User: The target is CoA pyrophosphatase from Aquirufa: MKEFEPFKQIYRQILQKPEIKENAKQAAVAVLWVEIDEQEPHLILIERNQYDGHHSGQMALPGGKMDPTDQDLRETAAREVLEEIGVEIDSTSLEYITEHWIHVSNYWMTAFSIRINKKLSYDLNKREINRIFEIPVSFFQDSANLQPFEVSYDGNKILSPSFVYEGNLIWGATALIMYQLFHAEDN

The starting nanobody is: QVQLVESGGGLVQPGGSLRLSCAASGFTFSSYAMTWVRQAPGKGPEWIATIYGGGVTNYADSTKGRFTISRDNAKNTLYLQMTSLKPEDTALYYCARLILLFLGEERIEYRGPGTQVTVSS

Predicted complex (target, then binder):
């Protein structure tokens, strides 16, 4: 759909300015692609808790900020997945998807994916994570579920990708990553 | 000038109900996500609930099932319906206008002065 072209053009321009990445702190997130036998594959999203002010319980990919002990961003993603939802993954099996600049907090976020072929057992960090969602891949693939969402950039309002899963809004970087995985070639 | 004015607070017994209102003026109300936040004495602010322009809502765990956020765009008014009130719900409640930023960050732009809710026998 062409209504997201202004959003995508801002994103492309940011990626072409290496000084932005060089001056930002690093973060990593992981798309856990879970496919058990012949069951429909699903992705793991989390609902984050927020107690201090204006953050609603936003749906996000598991992940977080790079720690001095991490050897690289794949280790960041694997460590954060373990800490947040109690799932062990092999950081060397994470495959790069995309990168985004989180403008206000000045983090450069790198997204990875990993394919998991076993049922997961979760151990949630309840101080940070309210709940887990196991969302069928087909939900994101269906273009009827892709909806425009108005956001602000540089004082202007633009349309960005969004989804609503069982009454839960997915927007921001999380929705952009889902859009890039499943809809980017529909330009 | 953006203005947000809360009303409907007061003294109520445990188990009771209140409906808070937030009258908005000075901006296109229907175009903005709106939120309720509370602050008890000696505590930091606690997010309660958000309603987005399309009507999708999110709630904090502490109040889910007891509180309902809603809006009337024709009247430029935000509501919080509170039921099954407990002494720990005692706080200053305020509404706020949010700005939704490019890649998922939310920020309070404006808030009202708040309305006091006191739950006591």
């Amino acid at each position: 759909m062409k209504e997201f072209e202004p959003f995508k053009q801002i994103y492309r321009q940011i990626l072409q300015k290496p000084e932005i990445k060089e001056n930002a702190k690093q973060a990593a997130v992981a798309v856990l692609w879970v496919e058990i036998d012949e069951q429909e594959p699903h992705l793991i999203l989390i609902e984050r808790n927020q107690y201090d002010g204006h953050h609603s319980g936003q749906m996000a990919l598991p992940g977080g900020k790079m720690d001095p002990t991490d050897q690289d961003l794949r280790e960041t993603a694997a460590r954060e997945v373990l800490e947040e939802i109690g799932v062990e993954i092999d950081s060397t099996s994470l495959e790069y998807i995309t990168e985004h600049w989180i403008h206000v907090s000045n983090y450069w976020m790198t997204a990875f994916s990993i394919r998991i072929n076993k049922k997961l057992s979760y151990d949630l960090n309840k101080r940070e994570i309210n709940r887990i969602f196991e969302i069928p891949v087909s939900f994101f693939q269906d273009s009827a579920n892709l909806q425009p969402f108005e956001v602000s950039y540089d004082g202007n309002k633009i349309l960005s990708p969004s989804f609503v899963y069982e009454g839960n809004l997915i927007w921001g970087a999380t929705a952009l990553i889902m859009y890039q995985l499943f809809h980017a070639e529909d330009n | 000038q953006v203005q947000l004015v809360e009303s409907g607070g007061g003294l109520v017994q445990p188990g009771g109900s209140l409906r808070l209102s937030c009258a908005a003026s000075g901006f296109t109300f229907s175009s903005y996500a709106m939120t309720w936040v509370r602050q008890a004495p000696g505590k930091g602010p606690e997010w309660i609930a958000t309603i987005y322009g399309g009507g999708v809502t999110n709630y904090a765990d502490s109040t889910k099932g007891r509180f309902t956020i809603s809006r009337d765009n024709a009247k430029n008014t935000l509501y919080l319906q509170m039921t099954s009130l407990k002494p720990e719900d005692t706080a200053l409640y305020y509404c706020a206008r949010l700005i939704l930023l490019f890649l998922g960050e939310e920020r309070i732009e404006y808030r009202g002065p708040g309305t006091q809710v006191t739950v006591s026998s």

All structures and binding changes come from a model's prediction of each variant's interface, not from measurement.

Numbering each chain sequentially, what does changing the binder's glutamate 106 to phenylalanine do?

Advisor: Glu106, in the CDR3 loop, hydrogen-bonds to target Ser56 and rests against target Trp171. The variant is predicted to bind more weakly, so the start remains the current lead. The model cannot place it reliably, but a phenyl ring could not supply that hydrogen bond.

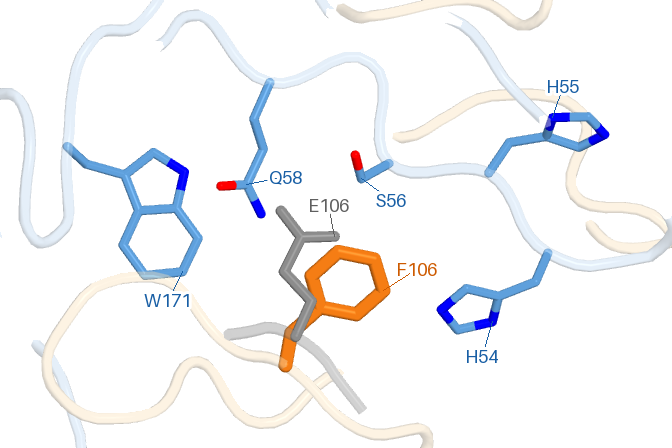
Glutamate 106 (gray) to phenylalanine (orange), with target His55, Ser56 and Trp171 in blue. In every panel, a dashed line is a polar contact in that particular model; the text follows the consensus of the predictions, so the two can differ.

User: What about isoleucine 108 to leucine?

Advisor: Ile108, in CDR3, leans on target His54. Predicted binding is reduced. No dependable pose emerges, though the fit against the histidine may depend on where the side chain branches.

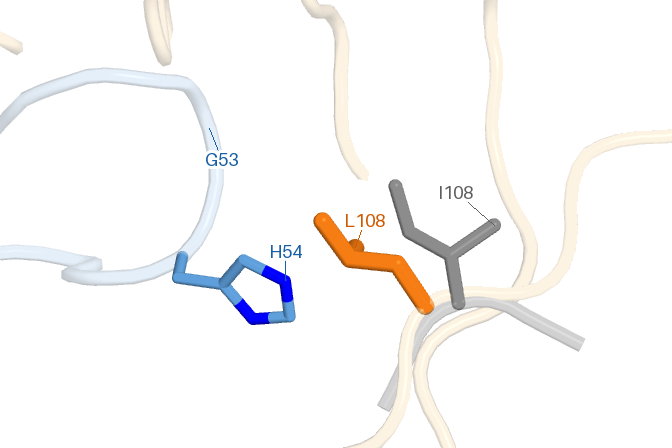
Isoleucine 108 to leucine, beside target Gly53 and His54.

User: And phenylalanine 102 to aspartate?

Advisor: This CDR3 ring sits among target Phe7, Ile10, Tyr153 and Ile158, while its backbone pairs with that of target Ser152. The design scores far below the current lead. Its placement is uncertain, but burying a charge in such a hydrophobic pocket is probably costly.

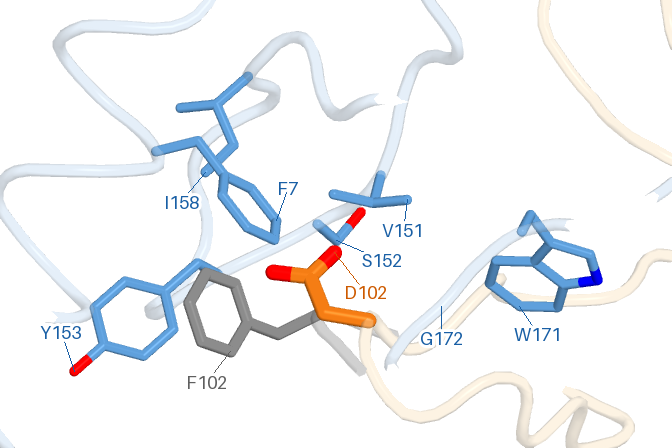
Phenylalanine 102 to aspartate, overlaid on the earlier pose, with target Phe7, Tyr153 and Ile158.

User: How does glutamate 106 to lysine fare?

Advisor: This again removes the side chain touching target Ser56 and Trp171. Predicted binding is weaker, with no trustworthy pose. Since both an aromatic and a positive residue fall short, the site may prefer an acidic hydrogen-bond acceptor.

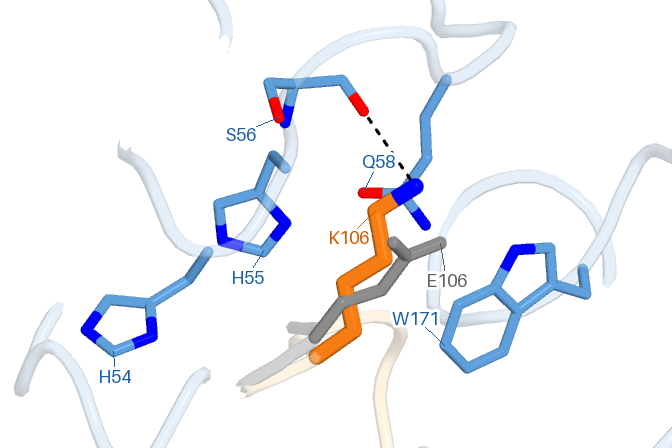
Glutamate 106 to lysine, near target Ser56, Gln58 and Trp171.

User: What happens with leucine 101 to asparagine?

Advisor: Leu101, in CDR3, lies against target Val104. The replacement is predicted to be severely damaging. The new contacts are unresolved, but a small polar amide is likely a poor partner for valine.

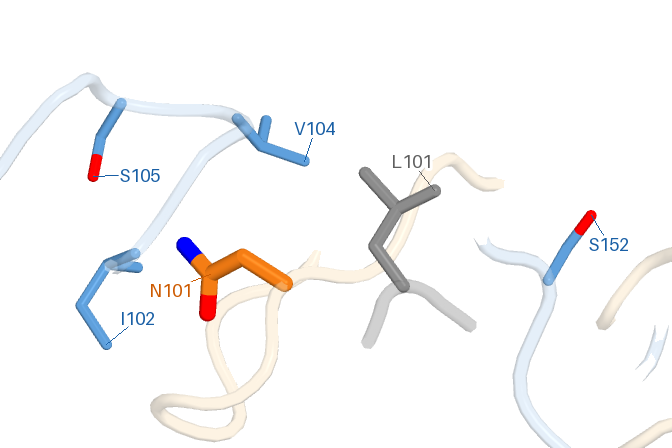
Leucine 101 to asparagine, near target Val104 and Ser152.

User: Suppose serine 31 to glutamate comes with isoleucine 108 to leucine?

Advisor: Ser31, in CDR1, grazes target Glu150 and Lys157, and Ile108 meets target His54. The pair scores below the current lead and cannot be positioned with confidence. Leu108 is already unfavorable alone, so the effect of Glu31 is unclear.

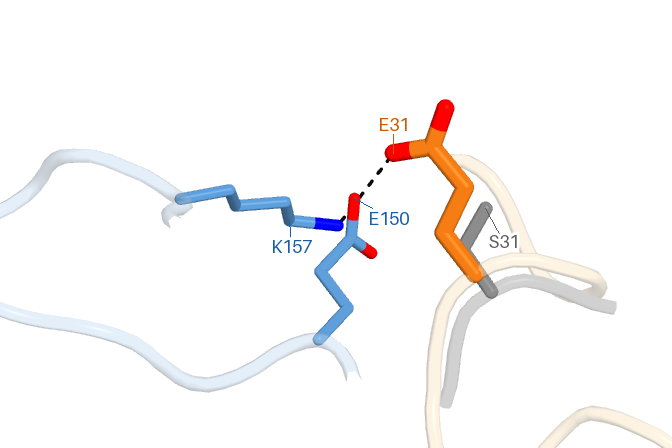
Serine 31 to glutamate, beside target Glu150 and Lys157.

User: What about leucine 103 to asparagine?

Advisor: Leu103, in CDR3, touches target Phe7, His100, Ile102 and Ala173, and shares a backbone hydrogen bond with that alanine. Predicted binding is essentially unchanged, and the current lead stays. Asn103 keeps the Ala173 bond and Ile102 contact and bonds to the backbone of target Trp101, while binder Trp47 leaves target Gly57. The backbone may matter more here than the side chain.

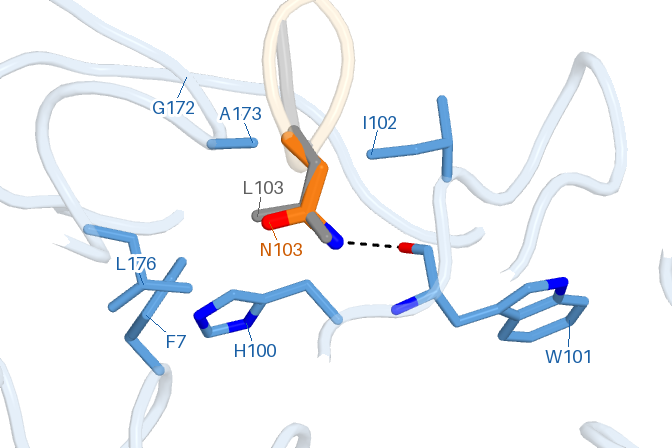
Leucine 103 to asparagine, among target Trp101, Ile102 and Ala173.

User: And leucine 100 to valine?

Advisor: Leu100, in CDR3, nestles against target Phe149 and Trp171 and pairs with the backbone of target Ser152. This design is predicted to bind more weakly. It has no reliable pose, but valine may be too short to reach both rings.

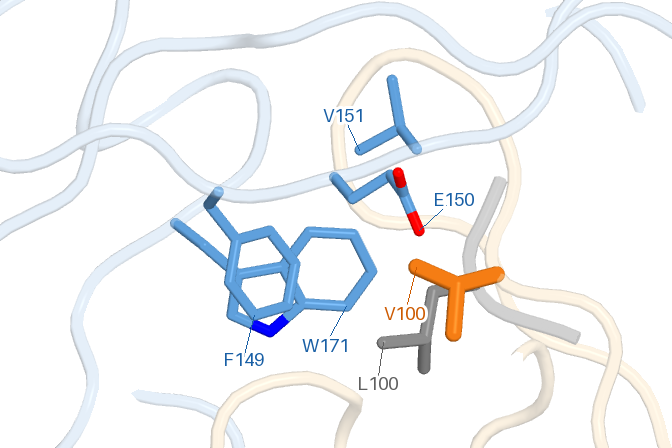
Leucine 100 to valine, near target Phe149 and Trp171.

User: What does leucine 101 to tyrosine do?

Advisor: The leucine's partner is target Val104. Predicted binding is improved, and this becomes the current lead. Tyr101 covers both His103 and Val104 of the target, suggesting that a broad ring suits this surface. Elsewhere, binder Tyr32 and Arg107 gain contacts with target Lys157 and His54 respectively, while binder Trp47 and Tyr52 lose some around target Ser56.

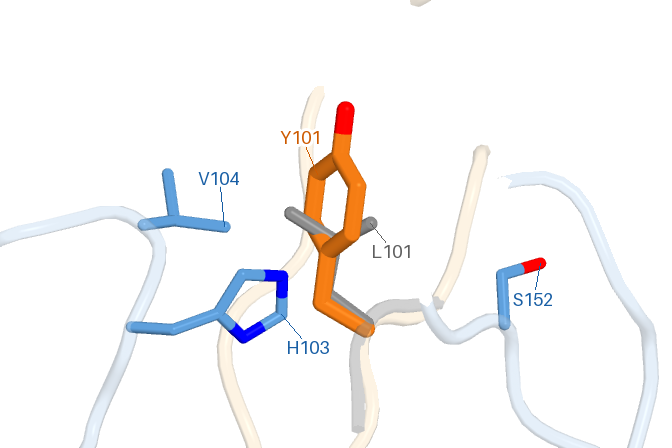
Leucine 101 to tyrosine, with target His103, Val104 and Ser152.

User: With Tyr101 in place, what about tyrosine 59 to serine plus leucine 100 to phenylalanine?

Advisor: Tyr59, in CDR2, only brushes target Gln50, while Leu100 meets target Phe149, Trp171 and Ser152. Together the replacements are predicted to be damaging. Ser59 finds no lasting partner, Phe100 keeps the leucine's contacts, and binder Asn58, Glu105 and Arg107 each lose hydrogen bonding to the target. The larger ring may shift the loop, but either change could be responsible.

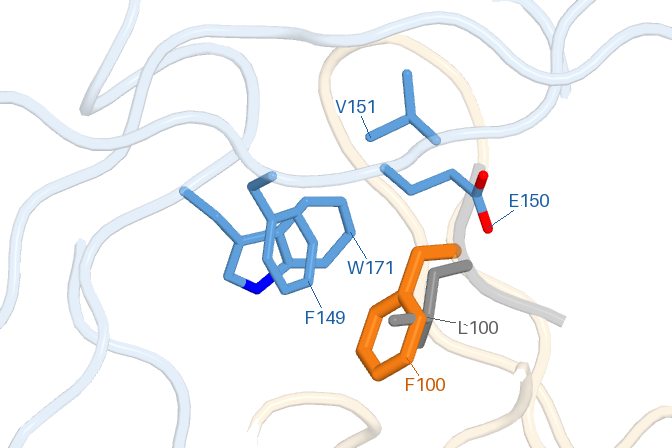
Leucine 100 to phenylalanine, beside target Phe149 and Trp171.

User: How about glutamate 105 to asparagine?

Advisor: Glu105, in CDR3, lies along target Ile102, Val104 and Ser105, hydrogen-bonding to the backbone of the latter two and to the serine side chain. Predicted binding is much weaker. Asn105 retains only the Val104 contact, binder Arg107 loses target His54, and binder Asp61 nears the like-charged target Glu47. Asparagine probably lacks the reach and charge to hold this target loop.

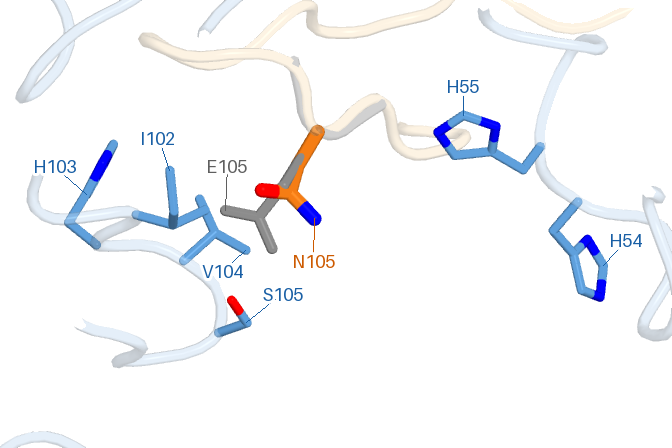
Glutamate 105 to asparagine, along target Ile102, Val104 and Ser105.

User: And phenylalanine 102 to leucine?

Advisor: The ring occupies the pocket of target Phe7, Ile10, Tyr153 and Ile158. The variant is predicted to bind more tightly and takes over as the current lead. Leu102 trades target Ile10 for Val151 and keeps the backbone bond to target Ser152, though binder Tyr101 slips off target His103. A smaller hydrophobic group may settle into the pocket more easily.

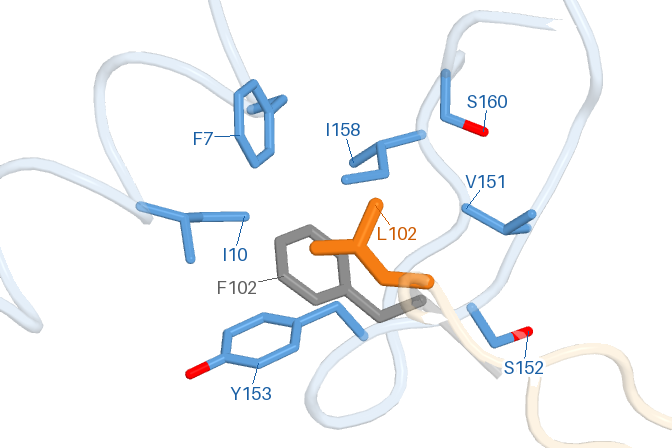
Phenylalanine 102 to leucine, among target Phe7, Val151, Tyr153 and Ile158.

User: What happens with glycine 104 to leucine?

Advisor: Gly104, in CDR3, hydrogen-bonds through its backbone to target Gln58. Predicted binding is sharply reduced. The model settles on no clear arrangement; there may be no room for a side chain, or the loop may need glycine's flexibility.

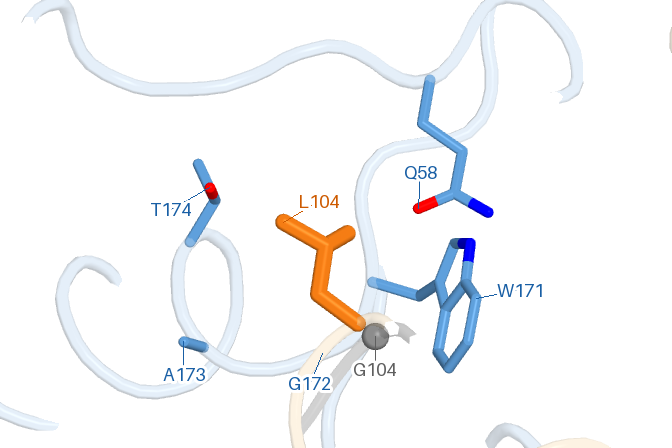
Glycine 104 to leucine, near target Gln58, Trp171 and Ala173.

User: What about leucine 102 to aspartate?

Advisor: Leu102 contacts target Phe7, Val151, Tyr153 and Ile158. The design scores far below the current lead. Asp102 holds target Ser152 and Tyr153 and bonds to target His103, but gives up the other pocket contacts, and binder Leu103 loses target His100. A hydrogen bond apparently cannot make up for the lost hydrophobic packing.

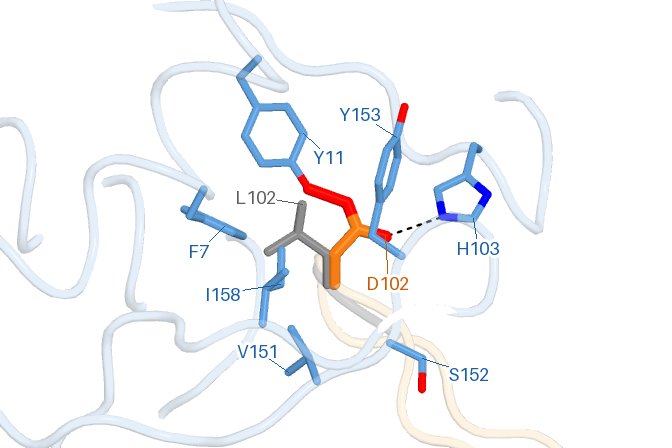
Leucine 102 to aspartate, with target Phe7, His103 and Tyr153.

User: How does asparagine 58 to lysine fare?

Advisor: Asn58, in CDR2, hydrogen-bonds to the backbone of target Ser56 and Gly57. The replacement is predicted to be tolerated, with no real gain, and is not kept. Lys58 forms a salt bridge with target Glu47, still bonds to Gly57 and rests on Ser56, while binder Ile108 touches target His54 again. The salt bridge may simply offset the lost Ser56 bond.

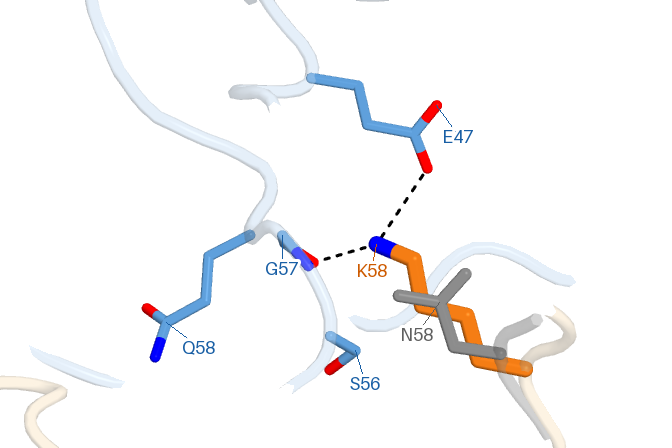
Asparagine 58 to lysine, near target Glu47, Ser56 and Gly57.

User: And the binder's glycine 53 to glutamine?

Advisor: This CDR2 glycine has no consistent contact with the target. Predicted binding is stronger, making this the current lead. Gln53 lies against target Phe149 and bonds to the backbone of target Glu150, which probably helps by widening the interface.

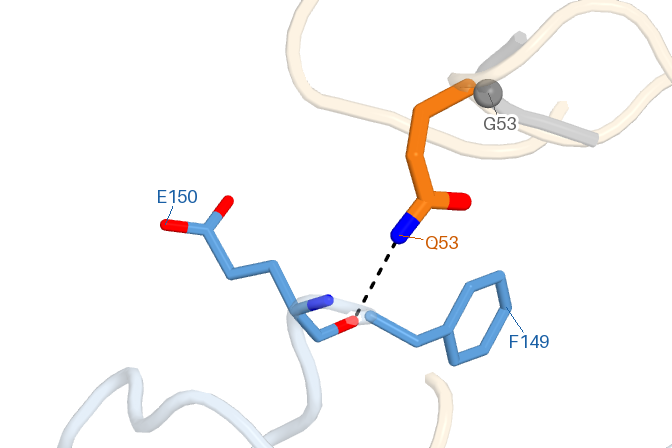
Glycine 53 to glutamine, beside target Phe149 and Glu150.

User: On that background, what does leucine 102 to phenylalanine do?

Advisor: Leu102 now touches target Phe7, Val151, Tyr153, Ile158 and Leu176. The variant is predicted to bind more weakly, so leucine stays. Phe102 gains target Ile10 but loses Leu176, and binder Tyr32 loses a hydrogen bond to target Lys157. Again the pocket seems to prefer the smaller side chain.

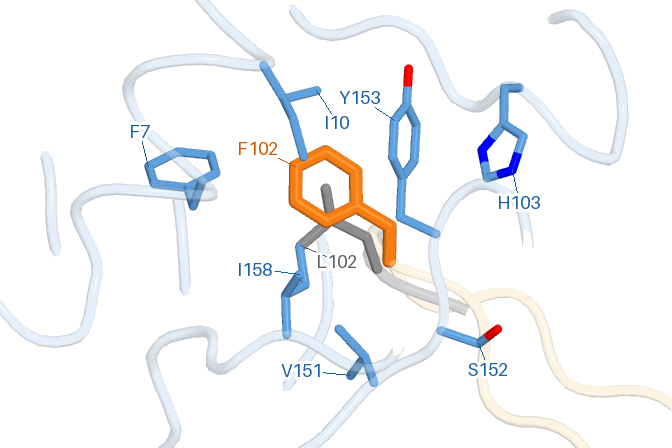
Leucine 102 to phenylalanine, among target Phe7, Ile10, Tyr153 and Ile158.

User: What about glycine 54 to asparagine together with leucine 103 to glycine?

Advisor: Gly54, in CDR2, has no stable target partner, while Leu103 touches target His100, Ile102 and Ala173. The combination is predicted to be advantageous and becomes the current lead. Asn54 skims target Phe149, Val164 and Leu169, and Gly103 keeps just the backbone bond to Ala173. Binder Tyr101 gains target Ser152, while binder Leu102 loses target Phe7. Glycine may let the loop resettle, but the contacts offer no clear explanation, and neither replacement can take the credit alone.

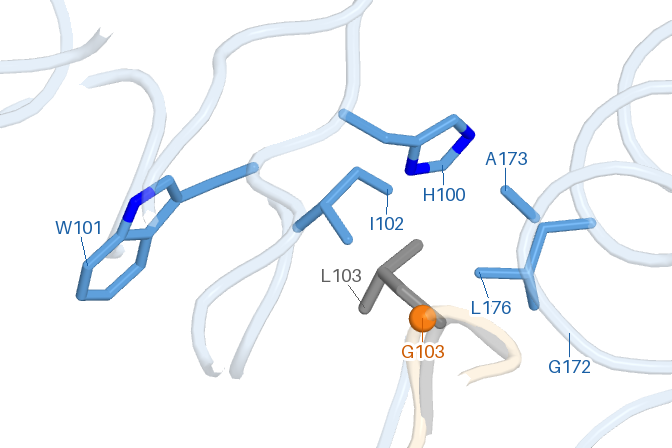
Leucine 103 to glycine, near target His100, Ile102 and Ala173.

User: Which design is best overall, and what does this target want from a binder?

Advisor: That last design, which scores far above the start and carries Gln53, Asn54, Tyr101, Leu102 and Gly103: QVQLVESGGGLVQPGGSLRLSCAASGFTFSSYAMTWVRQAPGKGPEWIATIYQNGVTNYADSTKGRFTISRDNAKNTLYLQMTSLKPEDTALYYCARLILYLGGEERIEYRGPGTQVTVSS

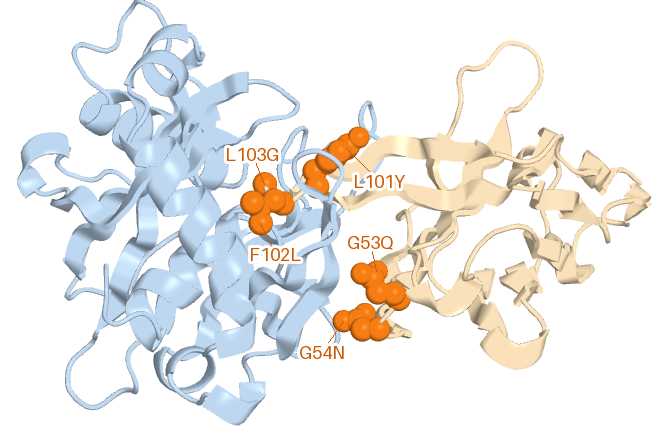
The final complex, with the target pale blue, the binder pale orange and side chains that differ from the start as orange spheres.

The predictions favor an interface carried by CDR3, with backbone hydrogen bonds to target Ser152, Ala173 and Gln58. On the binder, they prefer leucine at 100 against target Phe149 and Trp171, tyrosine at 101 over target His103 and Val104, and leucine at 102 in the hydrophobic pocket. Position 103 seems to need only its backbone, while Gly104, Glu105, Glu106 and Ile108 are best retained. In CDR2, glutamine at 53 extends the interface, and 58 accepts asparagine or lysine.

The predictions weigh most heavily against aspartate at 102, asparagine at 101 or 105, and a bulky residue at 104. Even conservative replacements, valine at 100 or leucine at 108, are expected to weaken binding.